# Fitting antibody side chains to a Bacteroidaceae sensor kinase

A surface that mixes greasy side chains with charged ones poses a chemical problem: a binder must cover the nonpolar patches without stranding nearby charges away from water. Here an antibody Fv meets such a surface, the helices and loops of a Bacteroidaceae sensor histidine kinase/response regulator, possibly a single domain of it. All structures and binding effects below are a model's predictions, not measurements.

Target sequence: MKLRGKLLGLTESDEVKLPEIKSNDSALMERVMRSIQENIANPDFSVESLAEAVGLSRVQLHRKLKELTGLPASDLIRNVRMKHAATLLKENKVNIAQVAYAVGYTNQTYFSTCFRKYWGVSPTDYIEKVSQ

Starting antibody: VH: EVQLVESGGGLVQPGGSLRLSCAASGFSFRFYDMNWVRQAPGKGLEWVANIEFLSGTTYYVDSVRGRFTISRDNAKNSLYLQMNSLRAEDTAVYYCARQLSLFMSPGSLYFGYWGQGTLVTVSS VL: DIQMTQSPSTLSASVGDRVTITCRASQSVNNNLAWYQQKPRKAPKLLIYKASNLQSGVPSRFSGSGSGTEFTLTISSLQPDDFATYYCQQDYLFTITFGGGTKVEIK

Here is the predicted structure of the unmutated complex.
């Protein structure tokens, strides 16, 4: 496995001052996560859609999510989709194309590229590693 | 401040059942994967079970699969471990543990916060 | 499962010594490795995450290095408070395993 993990390493170094979701921010995070989960399969769901759904401007949403999660809104949406995709692959009840569509991708090849960027392995290799 | 407090440990006979609880405070419990980790007296650490916050999916070490059930109640900020068909080798201090951060990169389930543990003794 | 082998299992050292503990993985875990300190009858305490990142509140005499299959925890100048057992832990692709531990005894 060739190391392009320098990007992941740079992202991971930000974890020294790790953000924390505190009790008084739970209501906002619940609305955010509910909106993402309810729209996870919708390929047109965007940062603008999320902002509208939770009653914030795009700038307000970005600022608040960066504070609470350390991530831009677009990265949060992608990470939730990638985590859910891994769960579906682990269950091994549907094929990779079906997983891609279930998490809001219209193109399996593009999905597989994004999955590999996030997880460091292809969806096929992921299934092999977690099914044993 | 993050706090995890286990309870429900005790002495139980082989084949018996016990339910452990972990009360969480100081953070938004529902947004974190939660784990049980155990340590037999004089032995090392062994991961036991995980419950994912996003999907509710559960994972178990092979030695407890089918006998233990991890669950959570987000309204009560509580994590549970139902232990059935207990065996002598299940004797251990059981720790509740929370991941360090919500969206650390893949393979980032580091246990930044631990309870003080609750002792389970399985003996006749 | 990815097996984690720690060495040595026990080590005796004097205050002021440099102490090195090694952890080897049966396959690459990239940098997805943590180190924990545990004192008798206490919960483990996270020292290092992502192989080399020092957790908040941990003294700077602790450092971690390595990637792939071989990792080290170094205590640059052992203090009396460092008498404890140390565990490595990997969490690559949702498999979670700990090393067998290294007990550090003050000589």

Numbering runs sequentially along each chain, not by an antibody scheme. Each variant is built on and compared with the current lead, initially the starting antibody.

## Heavy-chain F31Y and Y32L, light-chain Y92R

Heavy-chain Phe31 lies against target Ile21, Met29, Glu30 and Met33, and its neighbor Tyr32 hydrogen-bonds to the target's Ile21 backbone. Light-chain Tyr92 has no stable contact. Together, the substitutions are predicted to impair binding.

The antibody shifts, Tyr31 keeps only target Glu30 and Met33, and neither Leu32 nor Arg92 engages. A loosened hold on target Ile21 is a plausible cause.

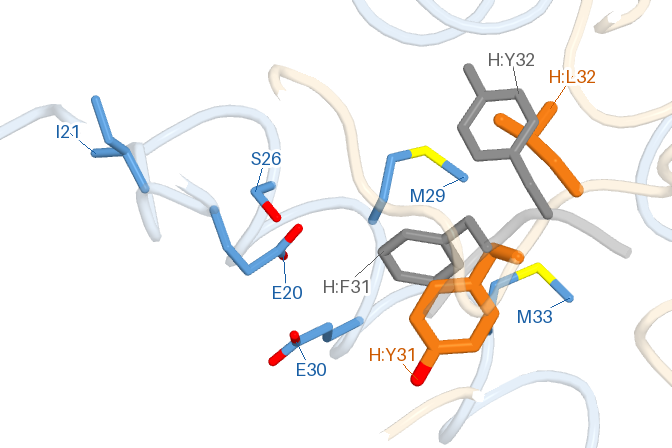
Heavy-chain F31Y and Y32L near target Ile21, Met29, Glu30 and Met33, with old side chains gray, new ones orange and target residues blue. Each close-up shows one of several predicted models, with close polar atoms joined by dashes; the text counts only contacts that most of the models share.

## Heavy-chain S28I and S105R

Ser28 hydrogen-bonds to target Ser26 and the backbone of Ile21 and Lys22, while Ser105 has no lasting partner. Predicted binding is essentially unchanged, so the lead stays.

Ile28 gives up those bonds, and Arg105 only grazes target Tyr118. In the shifted pose, a new bond from the heavy-chain Thr58 backbone to target Lys90 may compensate.

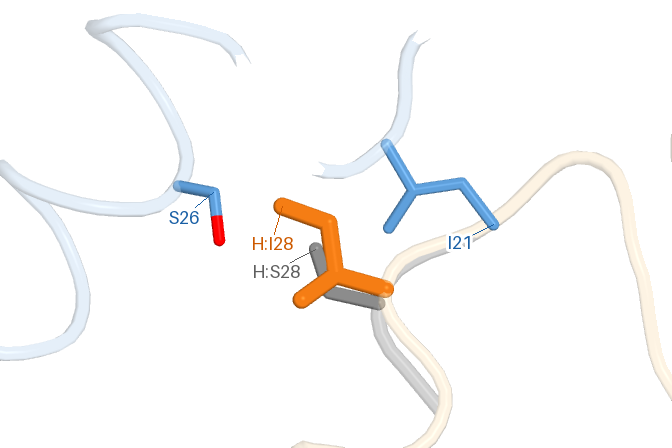
Heavy-chain S28I beside target Ile21 and Ser26, with the old binder laid onto the new pose.

## Heavy-chain F31S

This time only the ring facing target Ile21, Met29, Glu30 and Met33 is replaced. The predicted effect is negative.

Ser31 reaches only target Met33. The pose moves, breaking the salt bridge from heavy-chain Arg98 to target Glu20 and bringing heavy-chain Arg30 near the like-charged target Arg34. Serine is probably too small and polar for this largely greasy patch.

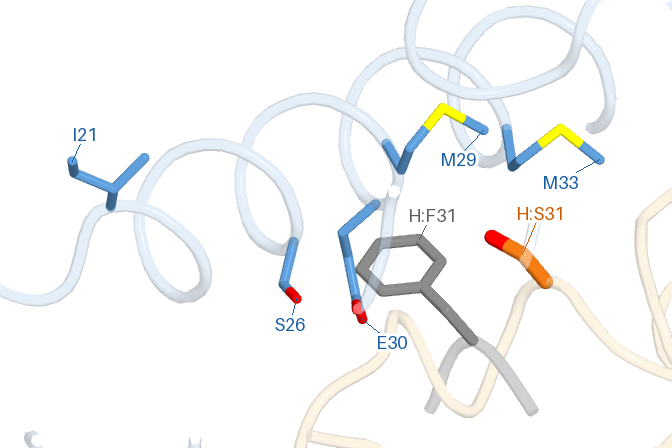
Heavy-chain F31S with target Ile21, Ser26, Met29, Glu30 and Met33.

## Heavy-chain M104P, light-chain F94L

Heavy-chain Met104 brushes target Leu18, and light-chain Phe94 rests on target Trp119 and Tyr126. The pair is predicted to improve binding and gives the new lead.

Leu94 retains target Trp119, while Pro104 makes no steady contact. Elsewhere, some contacts lapse, but heavy-chain Glu52 gains a salt bridge to target Lys83 and heavy-chain Leu102 meets target Thr69. Proline may stiffen CDR-H3 helpfully, though neither substitution is isolated.

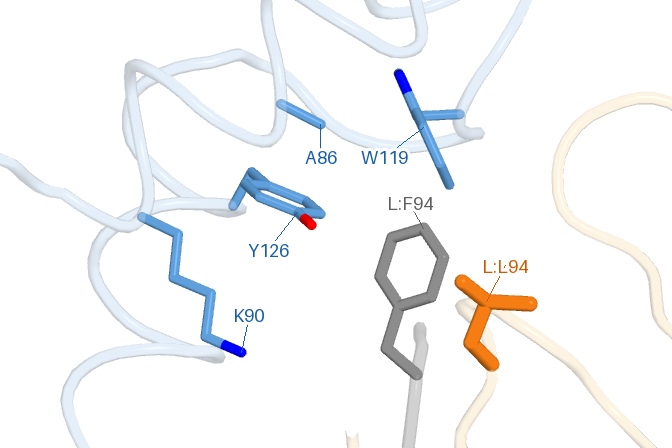
Light-chain F94L with target Ala86, Lys90, Trp119 and Tyr126.

## Heavy-chain F103Y and P106W, light-chain L94W

Heavy-chain Phe103 nestles among target Leu71, Leu76, Asn79, Val80 and Lys83. Heavy-chain Pro106 touches target Tyr118, and light-chain Leu94 touches target Trp119. Enlarging all three is predicted to diminish binding sharply, and the variant is dropped.

The model cannot place this antibody reliably, so there are no new contacts to read. Crowding, or a hydroxyl forced among nonpolar groups, could be responsible.

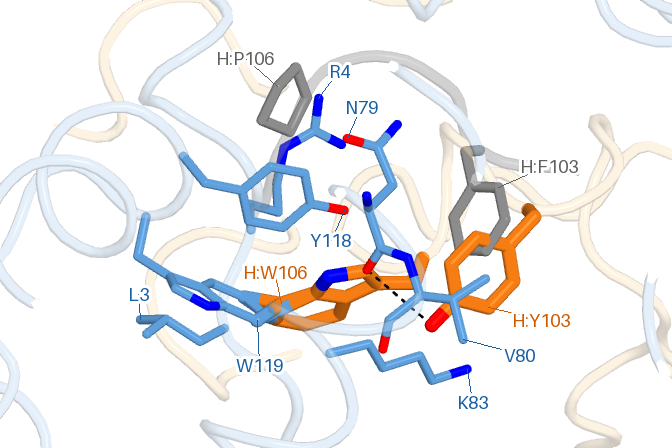
Heavy-chain F103Y and P106W with target residues including Asn79, Val80, Lys83, Tyr118 and Trp119.

## Heavy-chain R30K

In the current lead, Arg30 forms a salt bridge with target Glu30. The predicted effect of lysine is neutral, and arginine stays.

Lys30 makes the same bridge, suggesting that either long, positive side chain serves.

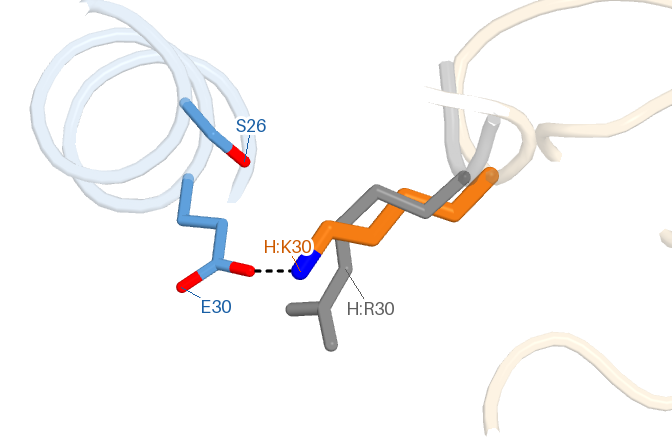
Heavy-chain R30K beside target Ser26 and Glu30.

## Heavy-chain S55F

Ser55, in CDR-H2, makes only glancing contact with target Thr87. Phenylalanine is predicted to boost binding, and this variant becomes the lead.

The ring settles against target Gln37, Val80, Lys83, His84 and Thr87, while heavy-chain Thr57 and Tyr59 gain hydrogen bonds to target Thr87 and Tyr126, respectively. Phenylalanine likely fills space that serine left empty. Even polar residues such as lysine and glutamine offer hydrocarbon stems for a ring to cover.

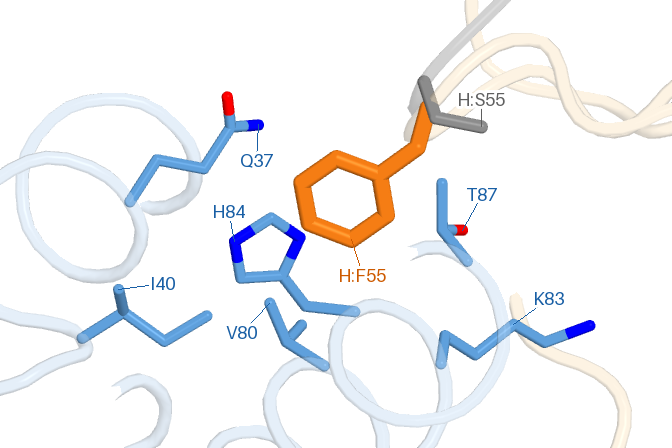
Heavy-chain S55F among target Gln37, Ile40, Val80, Lys83, His84 and Thr87.

## Heavy-chain L54I and P106G, light-chain Y92R

Heavy-chain Leu54 contacts target Val80 and Lys83, and heavy-chain Pro106 lies on target Tyr118 and Trp119. Light-chain Tyr92 skims target Gly120. The predicted effect is positive, and all three substitutions carry forward.

Ile54 trades target Val80 for Gln37, Gly106 only brushes target Lys117 and Tyr118, and Arg92 remains peripheral. These contacts do not explain the gain. Y92R also appeared in the first variant, with the opposite outcome, so its own effect is unknown.

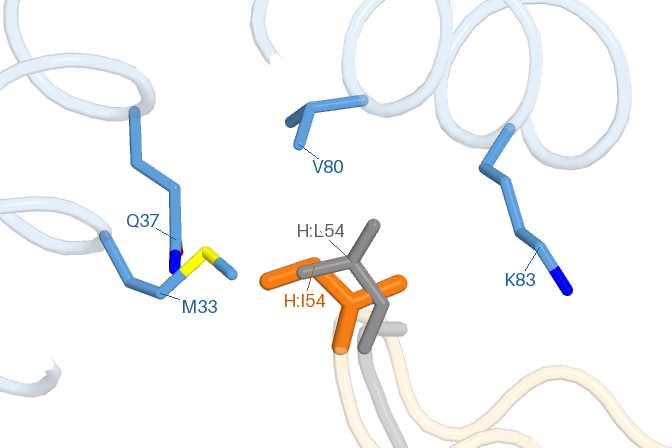
Heavy-chain L54I with target Met33, Gln37, Val80 and Lys83.

## Heavy-chain R98N and G107A

Arg98 pairs with target Glu20, and Gly107 sits at the edge of target Tyr118. The substitutions leave predicted binding about level and are not kept.

Asn98 loses the salt bridge, while Ala107 packs against target Tyr118 and Trp119 and forms a backbone hydrogen bond with the former. The pose shifts and CDR-H1 sheds contacts, so gains and losses may cancel.

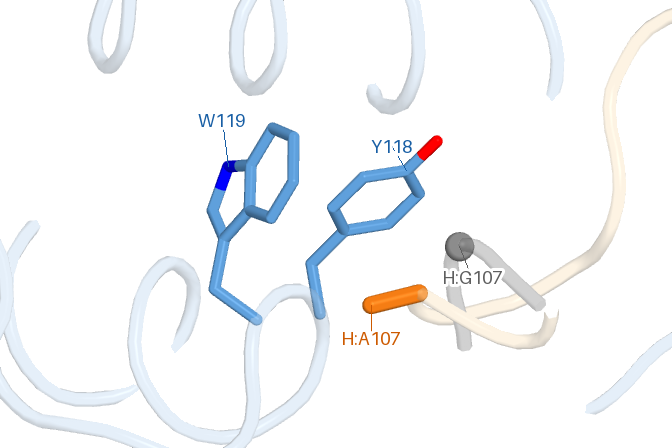
Heavy-chain G107A beside target Tyr118 and Trp119.

## Heavy-chain I54Y

Ile54 leans on target Gln37 and Lys83. Tyrosine here is predicted to impair binding.

Tyr54 hydrogen-bonds to target Gln37 and reaches Met33 but leaves Lys83. Heavy-chain Arg30 and Tyr59 also lose packing against target Glu30 and Lys90, respectively. The larger ring probably fits less well, and a new hydrogen bond need not repay that cost.

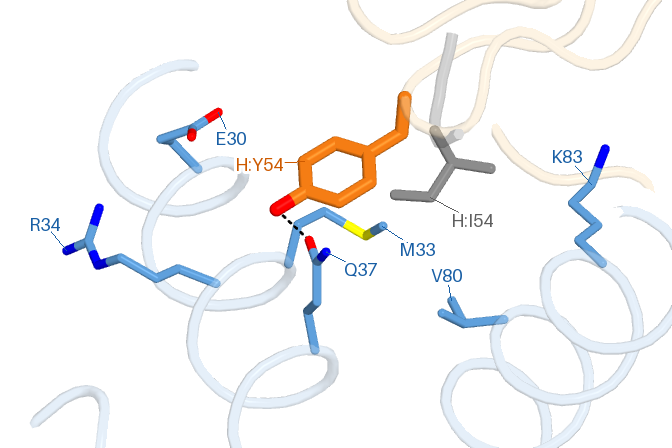
Heavy-chain I54Y with target residues including Met33, Gln37, Val80 and Lys83.

## Heavy-chain F103S and G106V, light-chain Q55M

Heavy-chain Phe103 still occupies the patch around target Leu71, Leu76 and Val80. Heavy-chain Gly106 grazes target Lys117 and Tyr118, and light-chain Gln55 grazes target Leu18. For this combination, the predicted effect is negative.

The pose changes, Ser103 offers only a hydrogen bond to target Lys83, and Val106 finds no partner. Light-chain Met55 does pack against target Leu18, but losing the aromatic ring likely outweighs that.

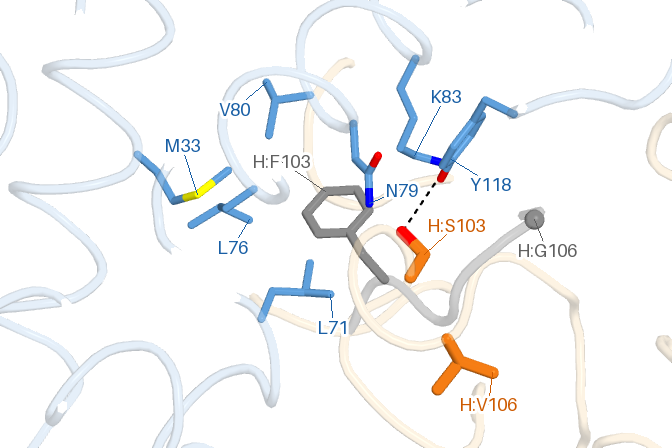
Heavy-chain F103S and G106V with target residues including Leu71, Leu76, Val80, Lys83 and Tyr118.

## Heavy-chain Y59A and Y113N, light-chain Y49D

Heavy-chain Tyr59 packs against target Lys90 and Tyr126, hydrogen-bonding to the latter. Heavy-chain Tyr113 just reaches target Glu20, and light-chain Tyr49 covers target Leu18. Replacing these tyrosines is predicted to diminish binding.

None of the replacements holds a contact, and the antibody shifts. Tyr59 had the richest interactions, making its loss the leading suspect.

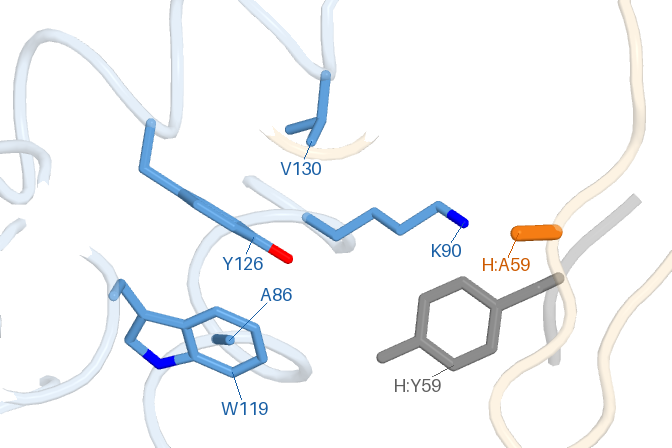
Heavy-chain Y59A with target Ala86, Lys90, Trp119, Tyr126 and Val130.

## Heavy-chain G26D, light-chain Y49E and N53H

Heavy-chain Gly26 lightly touches target Glu20. Light-chain Tyr49 rests on target Leu18, while light-chain Asn53 has no steady partner. Predicted binding hardly changes, and the lead stands.

Asp26 stays marginal, and neither Glu49 nor His53 engages, although light-chain Ser56 picks up target Val16. Tyr49 thus looks dispensable, which hints that the previous variant suffered mainly from its heavy-chain changes.

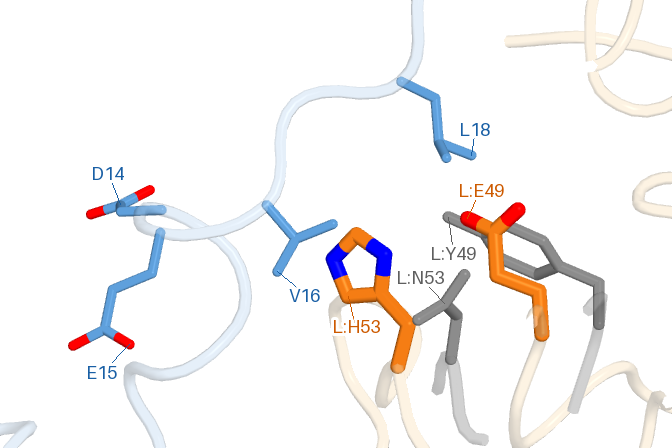
Light-chain Y49E and N53H near target Asp14, Glu15, Val16 and Leu18.

## Heavy-chain F27H and R30Y

Phe27 is in faint contact with target Glu20, and Arg30 bridges to target Glu30. This pair is predicted to impair binding severely.

Neither new residue engages, and heavy-chain Ser28 loses its hydrogen bond to the target's Ile21 backbone. Unlike lysine, tyrosine cannot preserve the charge pair. Phe27 may also support the shape of CDR-H1, so either substitution could contribute.

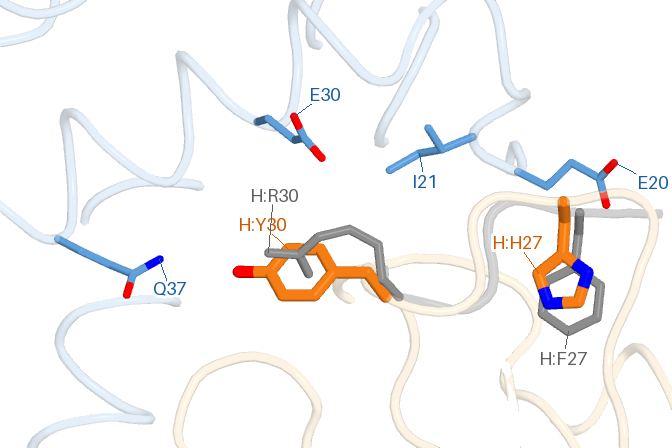
Heavy-chain R30Y and F27H with target Glu20, Ile21, Glu30 and Gln37.

## The final lead

The best design carries heavy-chain L54I, S55F, M104P and P106G with light-chain Y92R and F94L. It is predicted to bind far better than the starting antibody, and its interface is modelled with confidence.

Final sequence: VH: EVQLVESGGGLVQPGGSLRLSCAASGFSFRFYDMNWVRQAPGKGLEWVANIEFIFGTTYYVDSVRGRFTISRDNAKNSLYLQMNSLRAEDTAVYYCARQLSLFPSGGSLYFGYWGQGTLVTVSS VL: DIQMTQSPSTLSASVGDRVTITCRASQSVNNNLAWYQQKPRKAPKLLIYKASNLQSGVPSRFSGSGSGTEFTLTISSLQPDDFATYYCQQDRLLTITFGGGTKVEIK

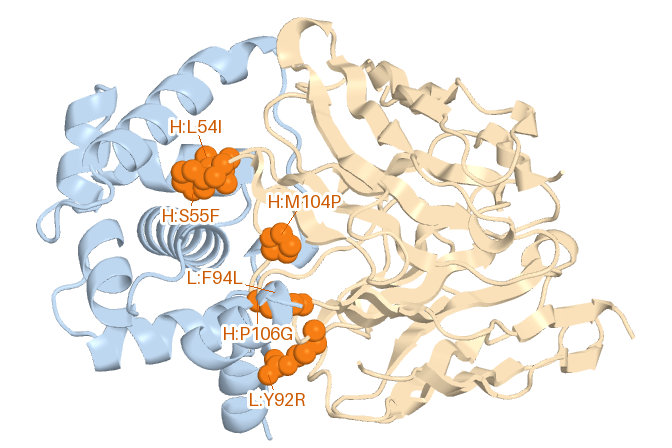
The final complex, with the target pale blue, the antibody pale orange and side chains that differ from the start as orange spheres.

## What this target wants

The predictions favor heavy-chain phenylalanines at three sites: position 31 against target Ile21 and Met29, position 55 against target Val80, Lys83 and His84, and position 103 against target Leu71, Leu76 and Val80. Single substitutions support the first two, while the third rests on combined changes.

Around these rings, they favor a branched aliphatic residue at heavy-chain 54, tyrosine at heavy-chain 59 facing target Lys90 and Tyr126, and leucine at light-chain 94 on target Trp119. Heavy-chain 30 suits arginine or lysine opposite target Glu30. The final model also pairs heavy-chain Asp33 and Glu52 with target Lys83, and heavy-chain Arg98 with target Glu20, though that last bridge appears exchangeable for other contacts.

The predictions disfavor small polar replacements for the three phenylalanines, tyrosine at heavy-chain 54, and enlarging heavy-chain 103, heavy-chain 106 and light-chain 94 together. They also argue against disturbing CDR-H1 in a way that removes the positive charge facing target Glu30.